User: The target is an HTH LytTR-type domain-containing protein from Paenibacillus.

Target sequence: MYVIGHDNQVYDIEETDIICIEVHRPTVIYRTLHGEFRRPRTVKEHVMIYGPLGFMQIDKNKITNLKIIEKYADGEVHYAGVKYPISRRRVKEIRKYLLDNSPK

Starting minibinder sequence: MKKKLEKLLEKFAKIILDDDSSKEDLIDVLKEIVKFVLKNMPDTPPLREGLEDVVEVSKDGFEYGDRDDREEVVNFVEAIFDHLLKKLEQ

This is the structural model for those sequences.
Amino acid sequence: MYVIGHDNQVYDIEETDIICIEVHRPTVIYRTLHGEFRRPRTVKEHVMIYGPLGFMQIDKNKITNLKIIEKYADGEVHYAGVKYPISRRRVKEIRKYLLDNSPK
Amino acid sequence: MKKKLEKLLEKFAKIILDDDSSKEDLIDVLKEIVKFVLKNMPDTPPLREGLEDVVEVSKDGFEYGDRDDREEVVNFVEAIFDHLLKKLEQ
């Protein structure tokens, strides 16, 4: 999918590279291992689009890929040294998903 | 070819930013752009991906966006075609 970087250049990213999706009108921010990118806001819920890839909503405007996290601790999910807080009402659901889908 | 595409993108911008435009007007100009581009540029996976992204973003912005959302759609579409044209010149 095509996105725009901070340098205003166009990049082609894969959905599997996306760690976190933040919805900020008029754009959506994609946080990846290769940087942050933006694209015009879509009105479709990103959970429905990216849910099959392992994305779950962690806060009012944030959606993360729970299949690629490094760890969960103290109401936060961790990716590449970055901590993503989970809203209080979502912690139980996210913790259950991670326990059910842990490769142990 | 570049000059004709620029005129089509001007028509696109007028339609998407005009409060009186219909969804049919948007679909018609998008079809003109897709037809023109596929006829005049190599039909490659990057081109097809760019066209799909343009159509998706344009329909969502037109249907559900306010003026600011629609302006961002125009900017995105112009950036995509500028990118695709630059790749052809290399």

Reply: All structures and binding outcomes discussed here are predicted by computation rather than measured in a laboratory.

User: The first trial puts I80L and L84F into helix 4 of the binder. What happens?

Reply: The pair is predicted to be neutral, so the parent sequence stays. I80 rests against the target's Y2 and V10, whereas L80 reaches only Y2. Meanwhile, the larger F84 lies against Y2, which L84 only grazes. The gain and the loss may cancel out.

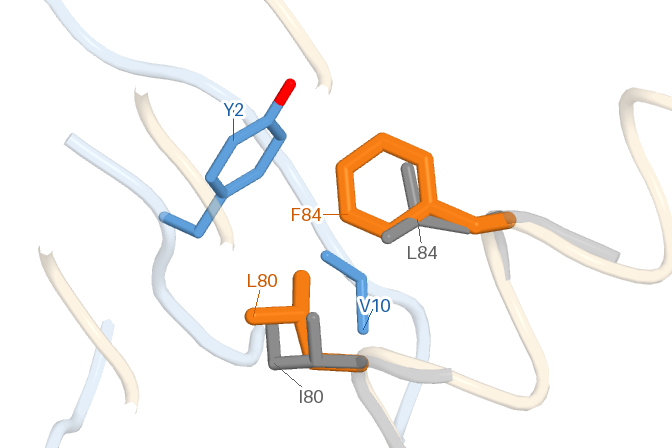
I80L and L84F near target Y2 and V10, with old side chains in gray, new ones in orange and target residues in blue. Dashes in these pictures mark polar contacts in a single prediction; the description keeps to bonds found in a majority of the models.

User: What about E10D with N75K?

Reply: This variant scores above the parent sequence and replaces it. Neither binder position 10, in helix 1, nor position 75, in helix 4, holds a lasting contact with the target before or after, so the contacts do not explain the improvement.

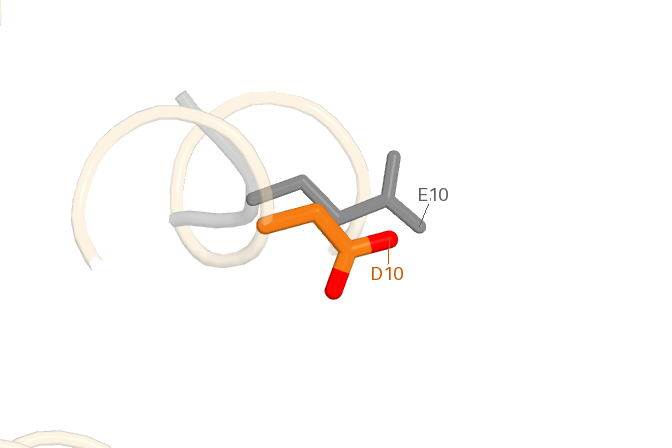
E10D, with no target residue near enough to be drawn.

User: How do D53E and A79L fare?

Reply: They give a better predicted binder, and both are carried forward. In helix 3, D53 forms a salt bridge with target R39, leans on that residue and hydrogen bonds to the backbone of target Y2. The longer E53 keeps the salt bridge and lies against Y2, but lacks the hydrogen bond. In helix 4, A79 scarcely reaches target I4 and V10, while L79 settles onto I4.

The added hydrophobic contact may help, though neither substitution is tested alone. The improvement comes even though binder P46 and E49 lose their backbone hydrogen bonds to target Y2 and M1, respectively, and E49 stops leaning on Y2.

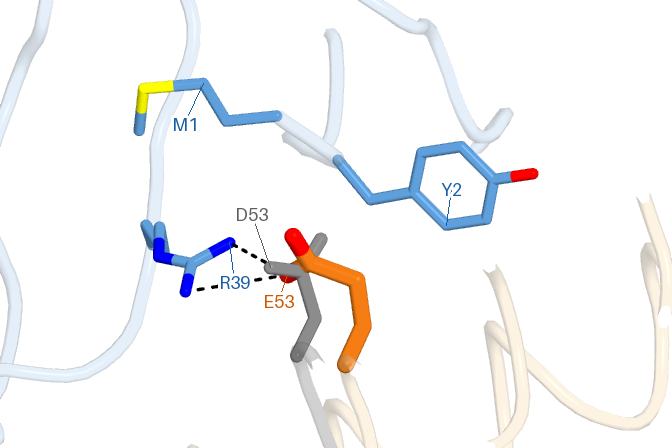
D53E beside target M1, Y2 and R39.

User: What do E49K and Y64I do?

Reply: Together they outperform the parent sequence in silico, and the variant takes its place. Both sit in helix 3. E49 puts a negative charge near target D12, and K49 turns that likely repulsion into a salt bridge while lying along target M1 and Y2. Y64 only skims target R41 and T42, whereas the compact, branched I64 fits against R41 and V43.

Binder P46 and E53 also regain hydrogen bonds to Y2, and E53 now touches M1, although binder F76 loses contact with Y2. Both the charge match and the closer fit are plausible contributors.

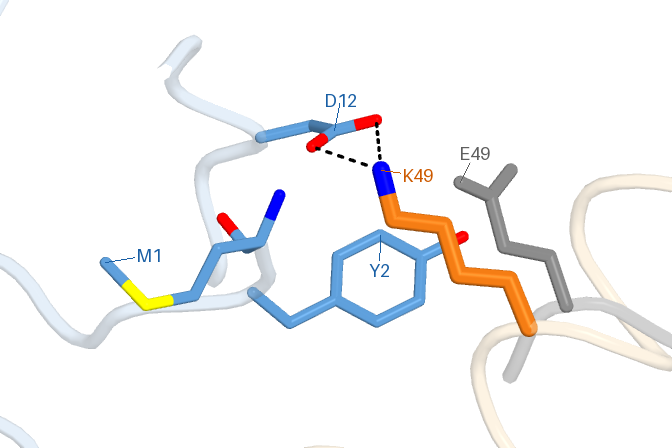
E49K with target M1, Y2 and D12.

User: And P46I with V57N?

Reply: That variant scores below the parent sequence and is set aside. In helix 3, the backbone of P46 hydrogen bonds to target Y2, but I46 hardly meets it. V57 sits on target P40, while the polar N57 only brushes R39 and P40, suggesting that the proline ring prefers a nonpolar partner. Binder F76 recovers its contact with Y2, but K49 and E53 leave target M1, and the salt bridge from binder E56 to R39 disappears.

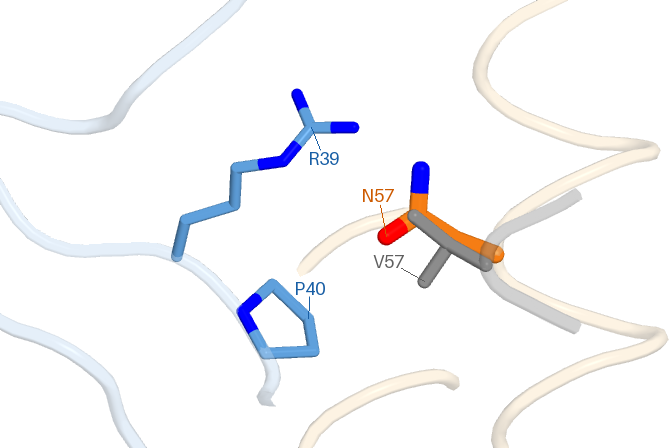
V57N next to target R39 and P40.

User: What is the prediction for L51I and R67M?

Reply: They are strongly deleterious in the prediction, and the parent sequence is retained. Neither L51 in helix 3 nor R67 in helix 4 consistently touches the target, yet the variant cannot be placed on it reliably. The contacts offer no explanation. An effect on the binder's own fold is possible, since isoleucine suits helices less well than leucine.

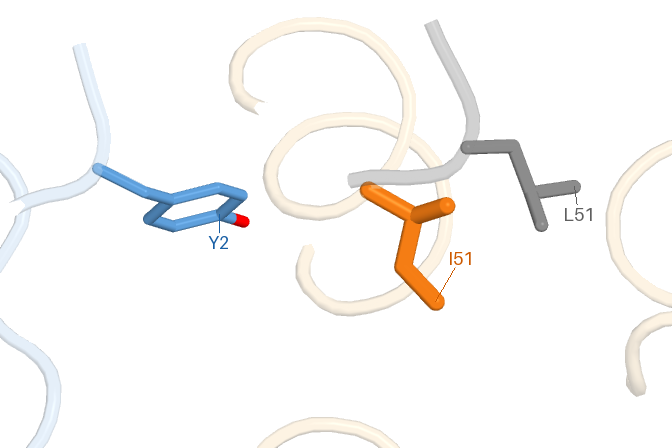
L51I and target Y2, with the variant overlaid on the parent sequence's pose.

User: How about V73I and L84K?

Reply: The result is a much poorer predicted binder, so neither is kept. In helix 4, I73 rests on target P40 just as V73 does, and K84 makes a hydrogen bond to target Y2, which L84 hardly reaches. Helix 3, however, loses the contacts of K49 with target M1, E56 with target R39 and D60 with target T42. The substitutions may shift how the helices sit, at a cost the new hydrogen bond does not repay.

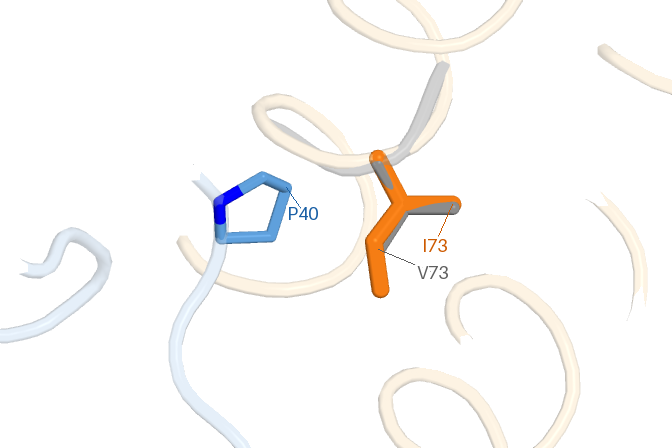
V73I beside target P40.

User: What comes of D60V with I64T?

Reply: This pair scores far below the parent sequence and is dropped. At this end of helix 3, D60 lies against target T42 and V43 and hydrogen bonds to the V43 backbone, while I64 covers target R41 and V43. Valine's side chain cannot hydrogen bond, threonine offers less nonpolar surface, and neither stays in touch with the target. Binder E56 and D66 also lose salt bridges to target R39 and R41, respectively, and binder E63 leaves V43. The grip on this target loop appears to loosen as a whole.

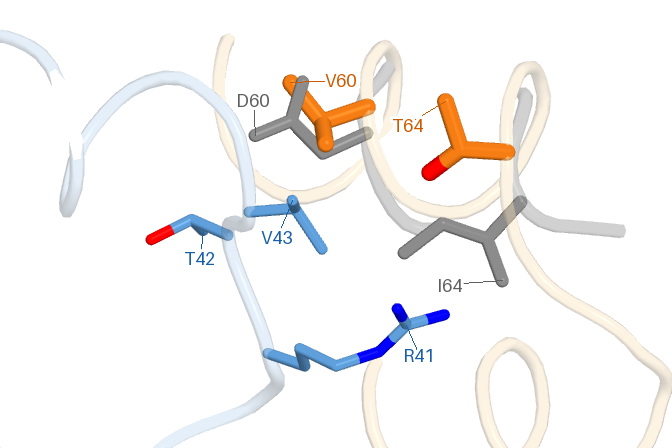
D60V and I64T alongside target R41, T42 and V43.

User: Where do E53Y and E63K land?

Reply: They underperform badly in silico and are not adopted. In the parent sequence's helix 3, E53 touches target M1 and Y2, hydrogen bonds to the Y2 backbone and pairs with target R39, while E63 leans on target V43. The variant has no dependable bound pose, so its contacts are unknown. Tyrosine removes the charge that complements R39, and lysine adds positive charge near an arginine-rich surface. Either could be responsible.

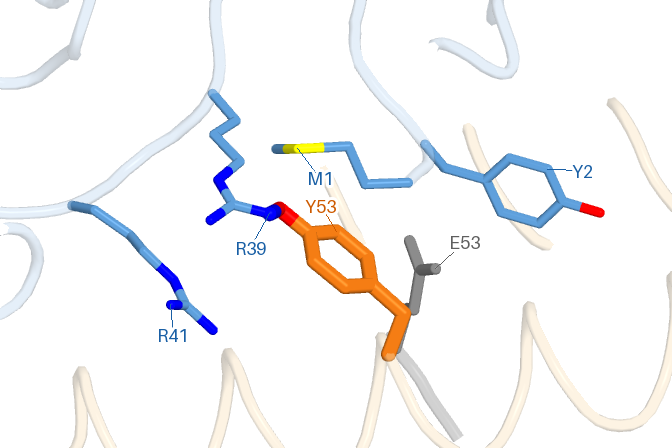
E53Y among target M1, Y2, R39 and R41.

User: And if the same positions become E53P and E63F?

Reply: The variant scores far below the parent sequence, which stands. P53 gives up the glutamate's interactions and only skims target R39, and F63 does not hold on to target V43. Proline also lacks the backbone NH that a helix needs, so it may distort helix 3.

Binder P46, K49 and I64 lose contacts with target Y2, M1 and R41, respectively. New ones appear, including a salt bridge from binder E56 to R41 and contact between binder H83 and Y2, but apparently do not compensate.

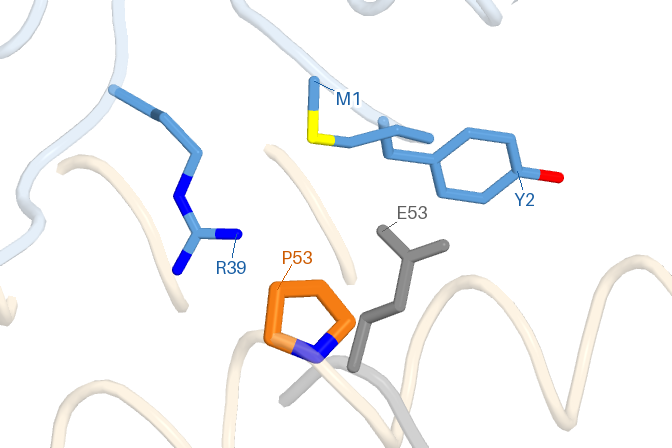
E53P near target M1, Y2 and R39.

User: What about G50Y with H83M?

Reply: The combination is predicted to be strongly deleterious and is discarded. G50 in helix 3 just grazes target Y2, and H83 in helix 4 rests on target V10. No trustworthy complex emerges for the variant. A tyrosine may not fit where glycine sits, or the flexible methionine may replace the histidine ring poorly.

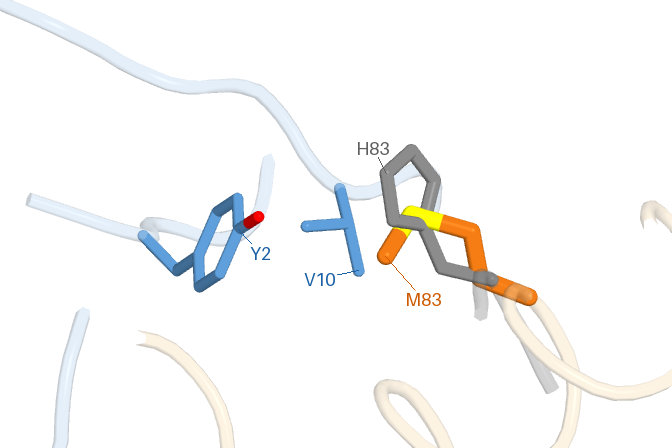
H83M with target Y2 and V10, the variant superimposed on the parent sequence's pose.

User: How do E53L and V57S compare?

Reply: They make a poorer predicted binder, and the parent sequence is unchanged. L53 still lies against target Y2 and also leans on R39, but its side chain can form neither the salt bridge nor the hydrogen bond of E53. The small, polar S57 leaves target P40 and only brushes V43. Binder K49 loses target M1, E56 loses its salt bridge to R39, and D60 loses its hydrogen bond to V43. The pattern fits a preference for an acid at binder position 53 and a nonpolar residue at 57, without separating the two.

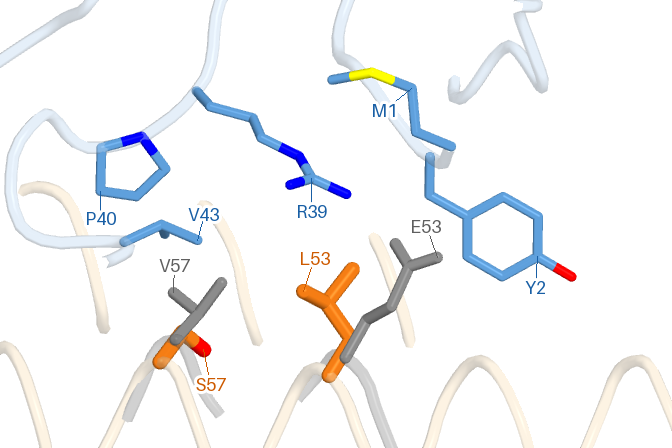
E53L and V57S facing target M1, Y2, R39, P40 and V43.

User: What happens with D66E and H83M?

Reply: The variant falls far below the parent sequence in predicted score and is not kept. D66, in the loop between helices 3 and 4, forms salt bridges with target R25 and R41. Glutamate keeps the charge but extends the reach, which might upset that geometry. However, H83M again replaces the ring that sits on target V10, and the variant's placement is too uncertain to tell which matters.

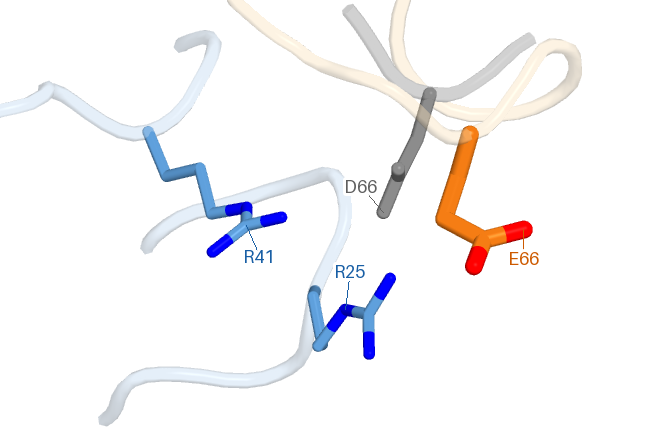
D66E near target R25 and R41, with the variant laid over the parent sequence's pose.

User: And E72Q with L79F?

Reply: This is a far poorer predicted binder, so the parent sequence remains. In helix 4, E72 nestles against target P26, T27 and P40, and L79 against target I4 and N8. The variant yields no reliable pose. Glutamine keeps roughly the same shape but removes a negative charge near the target's arginines, while phenylalanine may be too bulky for the space leucine fills.

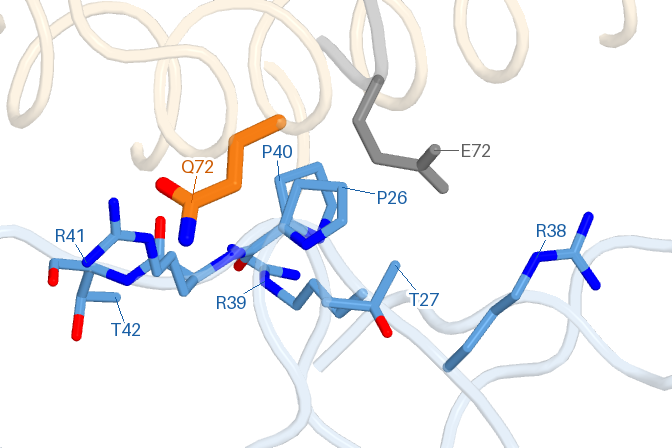
E72Q amid target P26, T27 and R38 through T42, with the variant overlaid on the parent sequence's pose.

User: What does D66E do alongside D68Y?

Reply: The pair underperforms heavily in silico and is left behind. D66 bridges target R25 and R41, and D68 in helix 4 rests on target P26. The variant's position on the target is unresolved. Both variants carrying D66E fare badly, which casts suspicion on it, but D68Y also swaps a small acid for a bulky ring beside a positively charged patch.

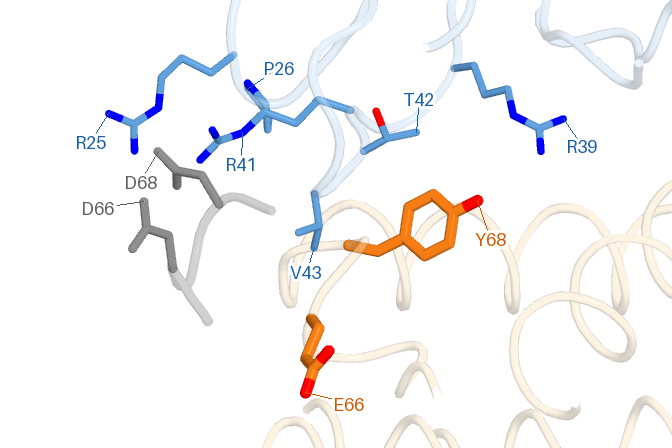
D66E and D68Y near target R25, P26 and R41, with the variant superimposed on the parent sequence's pose.

User: How do F76Q and H83Q turn out?

Reply: They score far below the parent sequence and are not carried forward. In helix 4, F76 lies against target I4, R39 and P40, and H83 against target V10. With flexible, polar glutamines replacing both rings, no convincing complex is predicted. Losing the nonpolar surface of F76 is a likely cause, though every variant that replaces H83 also fares badly.

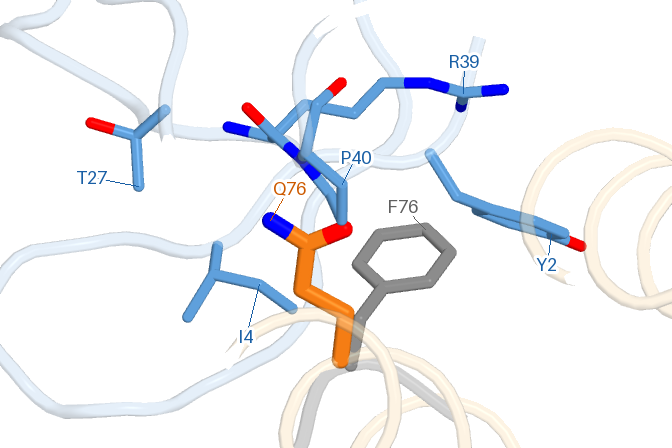
F76Q with target Y2, I4, T27, R39 and P40, the variant laid over the parent sequence's pose.

User: Which design is best overall?

Reply: The one carrying E10D, E49K, D53E, Y64I, N75K and A79L. It scores far above the starting design, and its interface is predicted with confidence.

Final sequence: MKKKLEKLLDKFAKIILDDDSSKEDLIDVLKEIVKFVLKNMPDTPPLRKGLEEVVEVSKDGFEIGDRDDREEVVKFVELIFDHLLKKLEQ

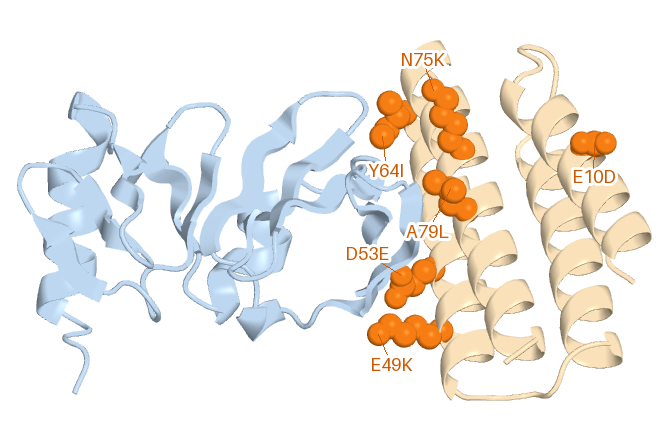
The final complex, with the target in pale blue, the binder in pale orange and side chains that differ from the start as orange spheres.

User: What does this target want from a binder?

Reply: The predictions favor a nonpolar center flanked by matched charges, supplied by helices 3 and 4 and the loop between them. Because the substitutions come in pairs, individual preferences are inferences.

In the center, binder V57, V73 and F76 cover target P40, while F76, L79, I80 and H83 line the strand surface formed by target Y2, I4 and V10. Binder I64 adds a compact hydrophobic contact with target R41 and V43.

Around that center, the predictions favor a positive residue at binder position 49, opposite target D12, and acids facing the target's arginines: E53 and E56 for R39, D66 for R25 and R41, and D69 for R41. Binder P46, E53 and D60 supply hydrogen bonds at target Y2 and V43, and binder D68 and E72 rest against target P26.

The predictions argue against removing these acids, lengthening D66, placing polar residues at binder positions 57, 64 or 76, replacing H83, putting proline in the middle of helix 3, or introducing bulky rings at positions 50 or 79.